The chemical problem on this DUF4157 domain-containing protein from Cupriavidus is a surface of mixed character. Nonpolar helical side chains lie close to arginines, glutamates and exposed backbone, so a binder has to cover the greasy parts while leaving the polar groups either paired or in water. The binder here is a nanobody (VHH).

Target sequence: MKALRNPRCLLLESRWLVPRHFDGISLGPIVLLRPGVSAGLIAHELVHVRQFWRRPFTHGPRYLLSKAYRQACEVEAYRAQLEAAGRTPSRIANLARYLATKYRLDLDEETAARLLSAVSADDSPP

Starting nanobody: QLQLVESGGGLVQPGGSLRLSCEASGSGFSIIFMAWYRQAPGKQRELVAWIAEGITPNYADSVKGRFTISRDNAKNTVYLQMNSLRPEDTAIYYCAAGAFYGIDYGLHWGKGTPVTVSS

Here is the predicted structure of the unmutated complex.
Amino acid sequence: MKALRNPRCLLLESRWLVPRHFDGISLGPIVLLRPGVSAGLIAHELVHVRQFWRRPFTHGPRYLLSKAYRQACEVEAYRAQLEAAGRTPSRIANLARYLATKYRLDLDEETAARLLSAVSADDSPP
Amino acid sequence: QLQLVESGGGLVQPGGSLRLSCEASGSGFSIIFMAWYRQAPGKQRELVAWIAEGITPNYADSVKGRFTISRDNAKNTVYLQMNSLRPEDTAIYYCAAGAFYGIDYGLHWGKGTPVTVSS
């Protein structure tokens, strides 16, 4: 098991600690990663760490109980994933499908794709 | 604010080698990972390689076996050793860092260093 320690998060690389259907998962400030994951996935999970620190006592319950909060959290995380992995039309389409189908949201794929296509100026290279 | 300064780009013949460097500086930032991207004229920017301390480095398929990313934590510097260069490696190479400032995570970009591989 390999680890990075930082005052704001702990990255752990292990094939044993990550649930079978995930390549990575965030547990508050702890990020568990399967070996070989892309920088896109790491960026995605680090956004969840930021979301945890914004609301350390309520992020978990809000995520589980509020579709609106969960949608906002995952849109933010997928936008960071696209920034780090590259914003290709096929990747946006794939992640939009995943966002619309895997999180128990009232969200169609077209709307998901529009949400994931939005880019702030701070996310762009010079 | 976090500043990333790339160096080491230039003109090289096919089959040659270059070593890119990126030095990060900025008070209050905690860097989680560093990466190299490239953008050829008329194409979208693509991820080339990335590294985080304690995590196995990863590479784009097009550069596996030819490029090596490494990091010197004492100098806050990441390197990209590029061997067996091909004309299709011609691009502007950008350094990027995923970092926290306090509790805020963000991706930060350098200005880029041009690499030209031509016969």

All structures, and every gain, loss or lack of change described below, come from computation rather than measurement. Numbering is sequential along each chain and follows no antibody scheme. Mutations are always in the nanobody, and each mutant is compared with the parent, meaning the best design up to that point.

### Tyr105Gln

Tyr105Gln, in CDR3, is predicted to destabilize the complex severely. The parent's tyrosine lies against target Ala43, Leu46, Val47 and Arg50, and its backbone hydrogen bonds to that arginine. The mutant has no reliably modelled binding mode. Glutamine is probably too small and polar to cover this largely nonpolar helix face.

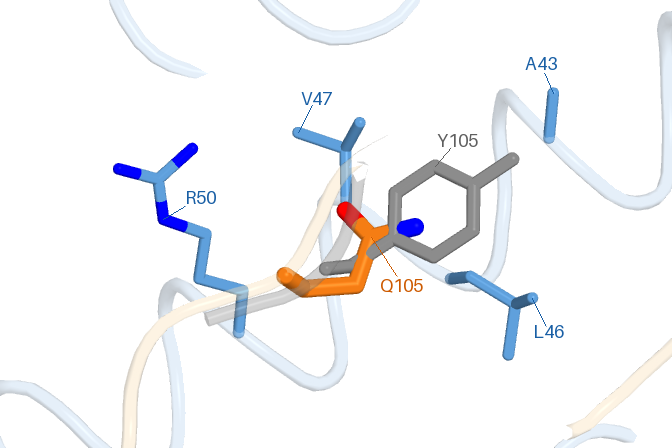
Tyr105Gln, with the old side chain gray, the new one orange, and target Ala43, Leu46, Val47 and Arg50 blue. These views use one predicted model apiece and draw its polar contacts as dashes; some don't hold up in repeat predictions, and the text doesn't count them.

### Phe33Val

With Phe33Val in CDR1, the nanobody is predicted to bind far worse. Phe33 rests on target Ile42 and Leu46, whereas the valine mutant cannot be placed with confidence. Valine is still hydrophobic, which suggests that the ring's reach and area matter too.

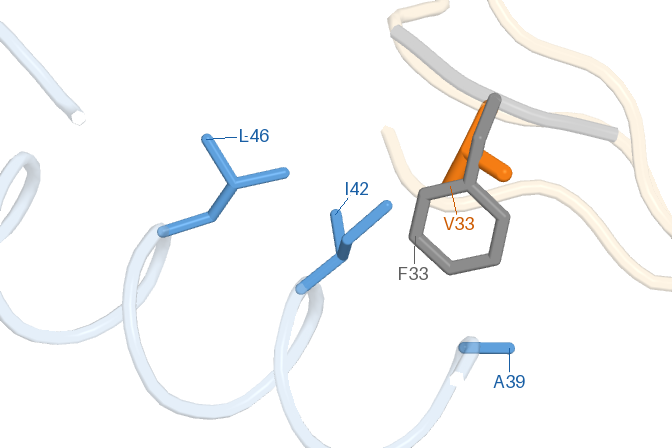
Phe33Val beside target Ala39, Ile42 and Leu46.

### Ser30Leu

Ser30Leu, also in CDR1, is predicted to leave binding about the same. Serine only grazes target Asn6 and Pro7, while leucine settles against both and against Arg8. Nanobody Asp104 also gains a salt bridge to target Arg54. The added contacts bring no clear benefit, so serine stays.

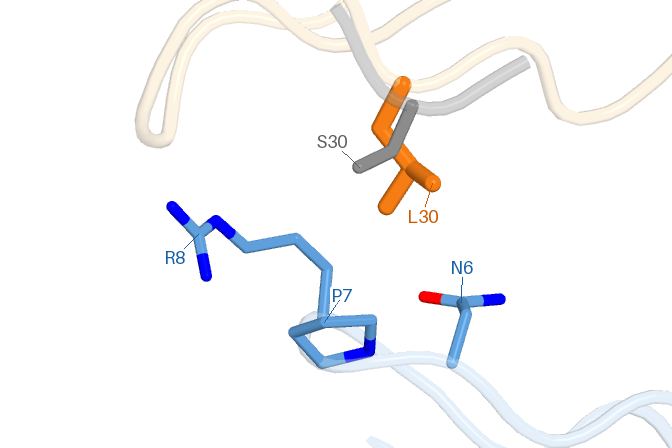
Ser30Leu with target Asn6, Pro7 and Arg8.

### Phe100Glu

The CDR3 mutation Phe100Glu is predicted to diminish binding sharply. Phe100 contacts target Arg8, Val49 and Arg50, and no dependable complex emerges with glutamate. An acid could in principle pair with those arginines, but their flat tips and aliphatic stems also suit a ring, and that packing seems to count for more.

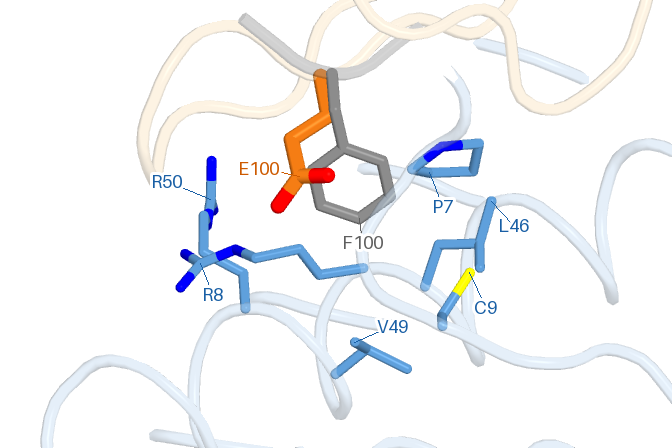
Phe100Glu among target Arg8, Leu46, Val49 and Arg50.

### Asn58His

Asn58His, in CDR2, is predicted to boost binding and becomes part of the parent. Both side chains hydrogen bond to the backbone of target Gly36. The salt bridge from nanobody Asp104 to target Arg54 appears again, but it also accompanies the neutral Ser30Leu, so the contacts do not really explain the gain.

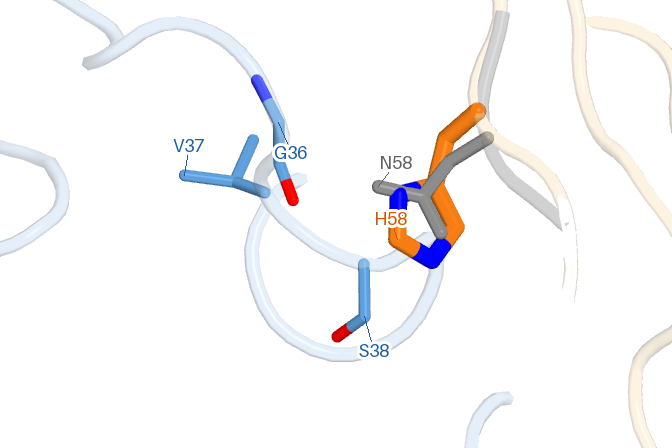
Asn58His next to target Gly36, Val37 and Ser38.

### Tyr105Trp

The Tyr105Trp mutant is predicted to bind much worse than its His58 parent. Tryptophan keeps tyrosine's contacts on the target helix, including the backbone hydrogen bond to Arg50, while nanobody Ile32 loses touch with target Leu11. That hardly accounts for so large a drop. The bulkier ring may simply fit less well.

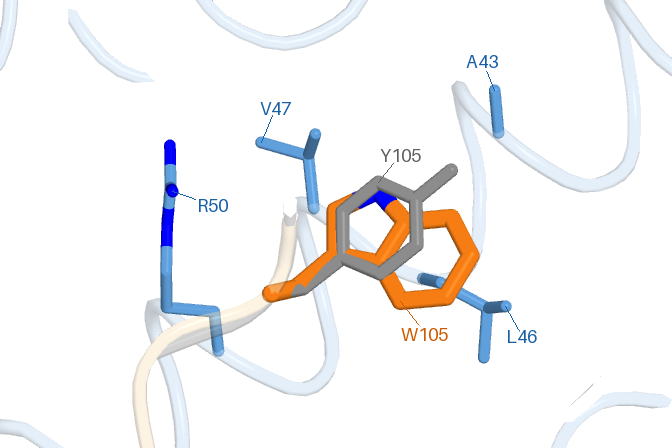
Tyr105Trp against target Ala43, Leu46, Val47 and Arg50.

### Ile55Lys

In CDR2, Ile55Lys is predicted to destabilize the complex markedly. Like isoleucine, lysine leans on target Glu13, without forming a salt bridge. Elsewhere, nanobody Leu47 leaves target Ala39, and the backbone-mediated hydrogen bonds from Trp50 to target Val37 and from Thr56 to target Glu13 disappear. A poorly accommodated charge may be unsettling this whole region.

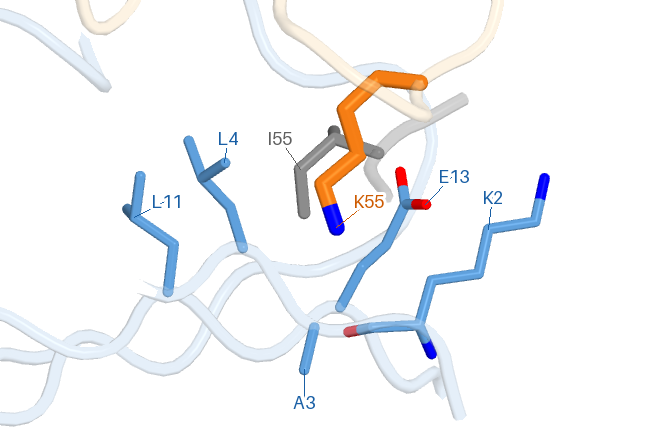
Ile55Lys with target Lys2, Ala3, Leu4, Leu11 and Glu13.

### Trp50Lys/Glu53Met/Thr56Tyr

Changing CDR2 by Trp50Lys/Glu53Met/Thr56Tyr is predicted to diminish binding greatly. In the parent, Trp50 covers target Val37, Ser38, Ala39 and Ile42 and hydrogen bonds to the Val37 backbone. Thr56 hydrogen bonds to target Lys2 and Glu13, while Glu53 merely brushes target Ala3 and Leu4. The mutant's placement is uncertain. Losing the tryptophan or threonine is a plausible cause, but the effects cannot be separated.

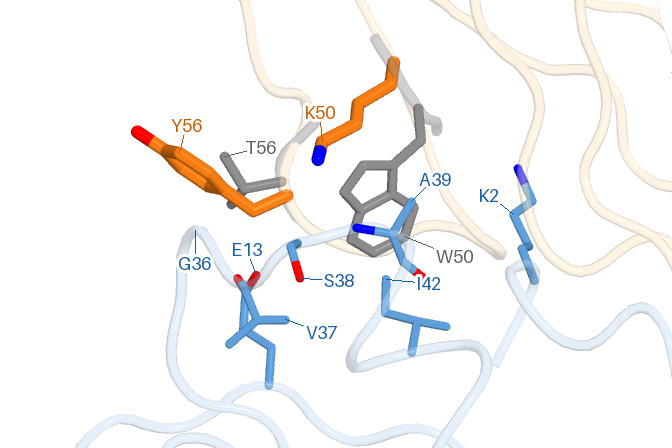
Trp50Lys and Thr56Tyr with target Lys2, Glu13, Val37, Ser38, Ala39 and Ile42.

### Tyr105Arg

Tyr105Arg gives a nanobody that is predicted to bind far worse, and no trustworthy arrangement is found for it. Arginine has length, but it would replace the ring on the target helix with a positive charge near target Arg50, probably a poor trade.

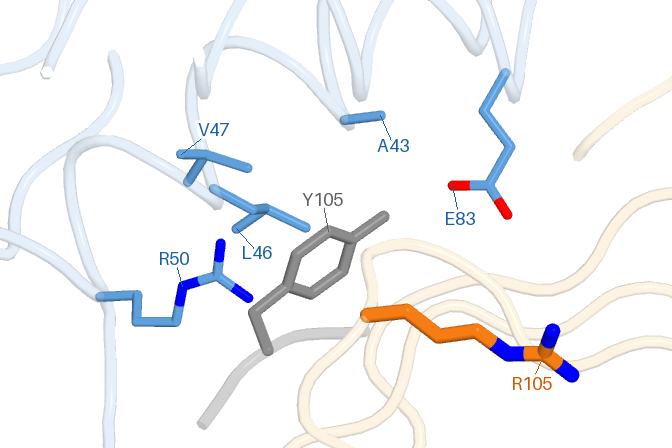
Tyr105Arg laid onto the earlier design's pose, with target Ala43, Leu46, Val47, Arg50 and Glu83.

### Tyr105Gly

Removing the side chain with Tyr105Gly is predicted to destabilize the complex heavily. Glycine could in principle keep the backbone hydrogen bond to target Arg50, yet the mutant finds no convincing orientation. Lost packing on the helix, perhaps with a floppier CDR3, is the likely reason.

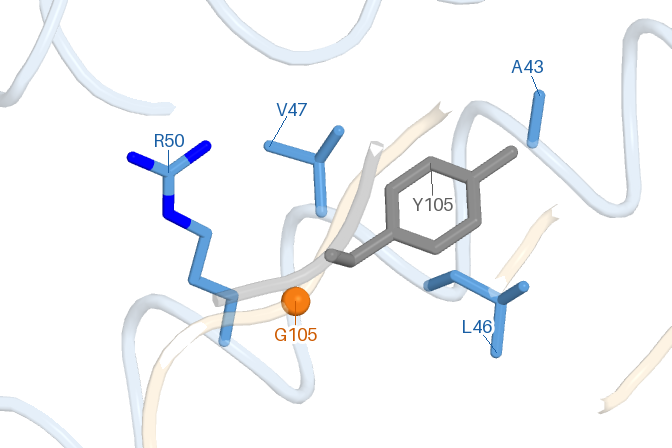
Tyr105Gly facing target Ala43, Leu46, Val47 and Arg50.

### Ile55Leu

Ile55Leu is predicted to stabilize the complex, and it joins His58 in the parent. Where isoleucine touches target Glu13, leucine nestles against target Lys2, Ala3, Leu4 and Leu11, although nanobody Ile32 gives up its own contact with Leu11. The two side chains are isomers, so shape is the likely explanation: branching one carbon farther out seems to suit the nonpolar part of these strands.

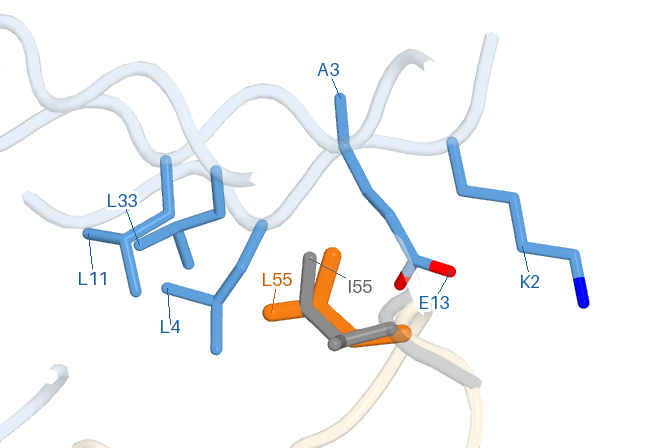
Ile55Leu among target Lys2, Ala3, Leu4, Leu11, Glu13 and Leu33.

### Phe100Thr

Against the updated parent, Phe100Thr is predicted to diminish binding steeply. Phenylalanine sits on target Arg8 and Val49, while threonine makes no lasting contact. Nanobody Ser30 and Ile32 also lose target Asn6, and Phe33 replaces Leu47 as the contact for target Ala39. As with glutamate, the missing ring appears to be the trouble.

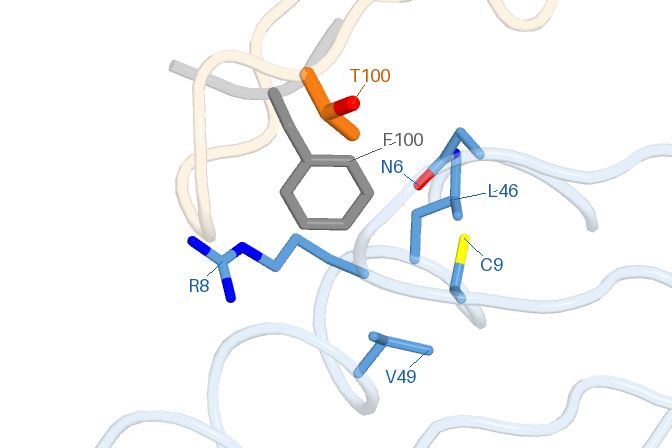
Phe100Thr with target Asn6, Arg8, Cys9, Leu46 and Val49.

### Ile103Asp

Predicted binding is essentially unchanged by Ile103Asp in CDR3, so the parent stays as it is. Aspartate keeps isoleucine's contact with target Trp53 and adds packing and a salt bridge with target Arg8. Meanwhile, nanobody Asp104 loses its bridge to target Arg54, so one ion pair may just replace another.

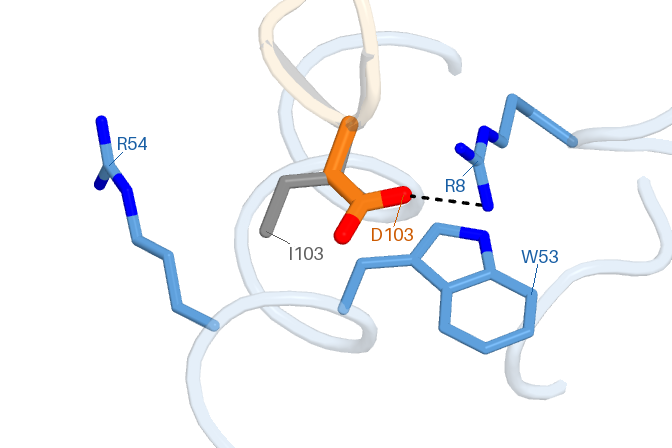
Ile103Asp near target Arg8, Trp53 and Arg54.

### Ile103Asp/Gly106Ser/Leu107Phe

The CDR3 combination Ile103Asp/Gly106Ser/Leu107Phe is predicted to boost binding, and all three mutations are carried forward. Asp103 brings the same exchange of salt bridges as before. Position 106 has no persistent target contact with either residue, and Phe107 lies on target Glu83 and Ala84 as leucine does.

Since Ile103Asp alone is neutral, the gain presumably needs at least one of its companions. A broader ring at 107 or a stiffer loop from serine could help, but neither is tested alone.

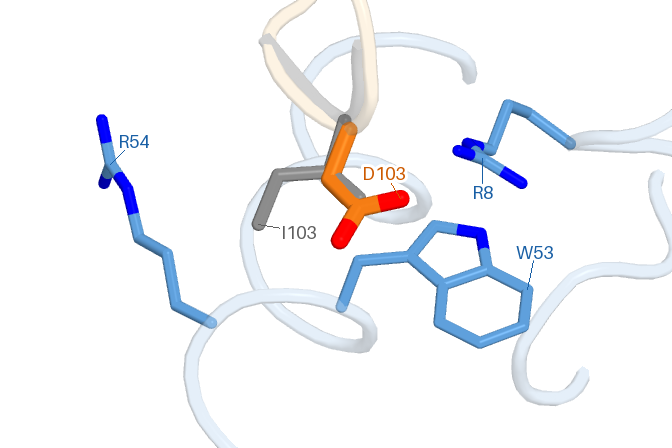
Ile103Asp in the triple mutant, with target Arg8, Trp53 and Arg54.

### Ser30Thr/Tyr105Lys/Phe107His

With Ser30Thr/Tyr105Lys/Phe107His, the nanobody is predicted to bind much worse. Thr30 touches target Asn6 without serine's hydrogen bond, Lys105 leaves the helix face for target Asp122, and His107 only skims target Ala43, Ala80 and Ala84. Nanobody Arg45 gains a salt bridge to target Glu83, but Trp50 loses target Val37 and Leu55 loses target Leu4. Earlier results make Tyr105Lys the leading suspect, though the other mutations may contribute.

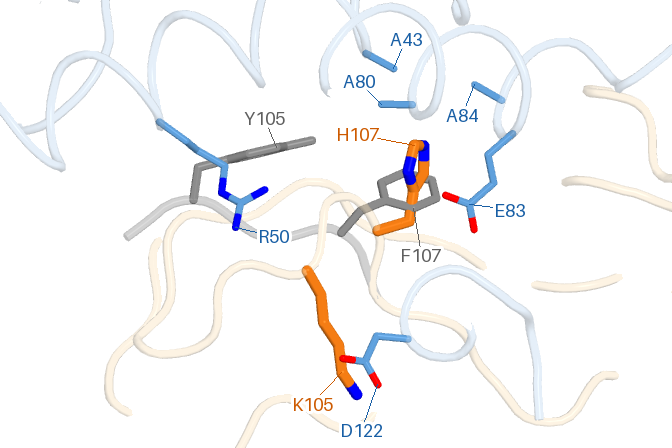
Tyr105Lys and Phe107His, with the old binder laid onto the new pose, near target Ala43, Arg50, Ala80, Glu83, Ala84 and Asp122.

### Asp103Tyr

Asp103Tyr is predicted to make little difference to binding and is not kept. Tyrosine still contacts target Arg8 and Trp53 but cannot form aspartate's salt bridge. This again suggests that the ion pair offers little net advantage.

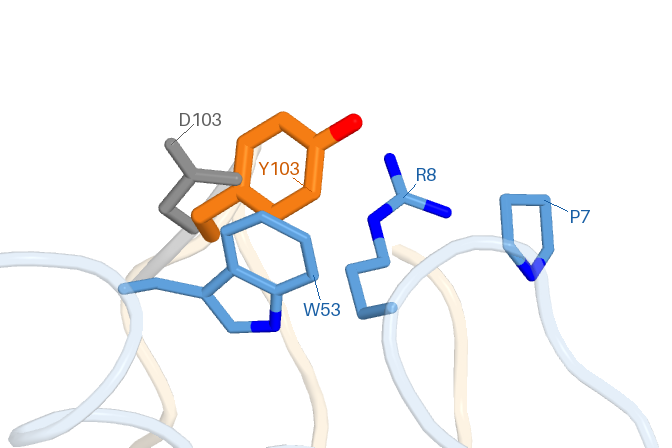
Asp103Tyr beside target Pro7, Arg8 and Trp53.

### The resulting design

The best design carries Ile55Leu/Asn58His/Ile103Asp/Gly106Ser/Leu107Phe. It is predicted to bind far better than the starting nanobody, and its interface is modelled with confidence.

Final sequence: QLQLVESGGGLVQPGGSLRLSCEASGSGFSIIFMAWYRQAPGKQRELVAWIAEGLTPHYADSVKGRFTISRDNAKNTVYLQMNSLRPEDTAIYYCAAGAFYGDDYSFHWGKGTPVTVSS

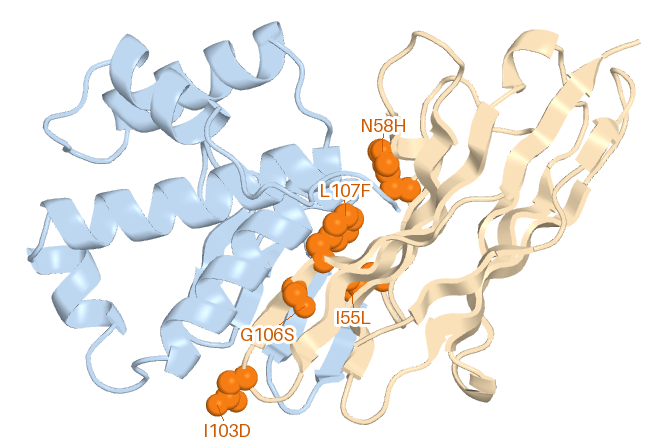
The whole final complex, with the target pale blue, the nanobody pale orange, and side chains that differ from the start as orange spheres.

### What this target wants

The predictions favor aromatic side chains over the target helix running from Ala39 to Arg50. On the nanobody, that means Tyr105, Phe33 and Phe100, and probably Trp50, which is changed only in combination. Position 105 looks especially demanding, since even tryptophan is a poor substitute.

Around that core, they favor leucine at nanobody position 55 against the target's strands and histidine at 58 beside the backbone of target Gly36. The nanobody's Thr56 hydrogen bonds look worth preserving, and Ser106 and Phe107 are supported as a set with Asp103. There is more freedom at 103, where isoleucine, aspartate and tyrosine fare similarly, and at 30, which accepts serine or leucine.

The changes to avoid are shrinking the core rings and placing charges at nanobody positions 55, 100 or 105. An opposite charge nearby on the target is not enough to justify them, as both Phe100Glu and Ile55Lys are predicted to bind far worse than the hydrophobic originals.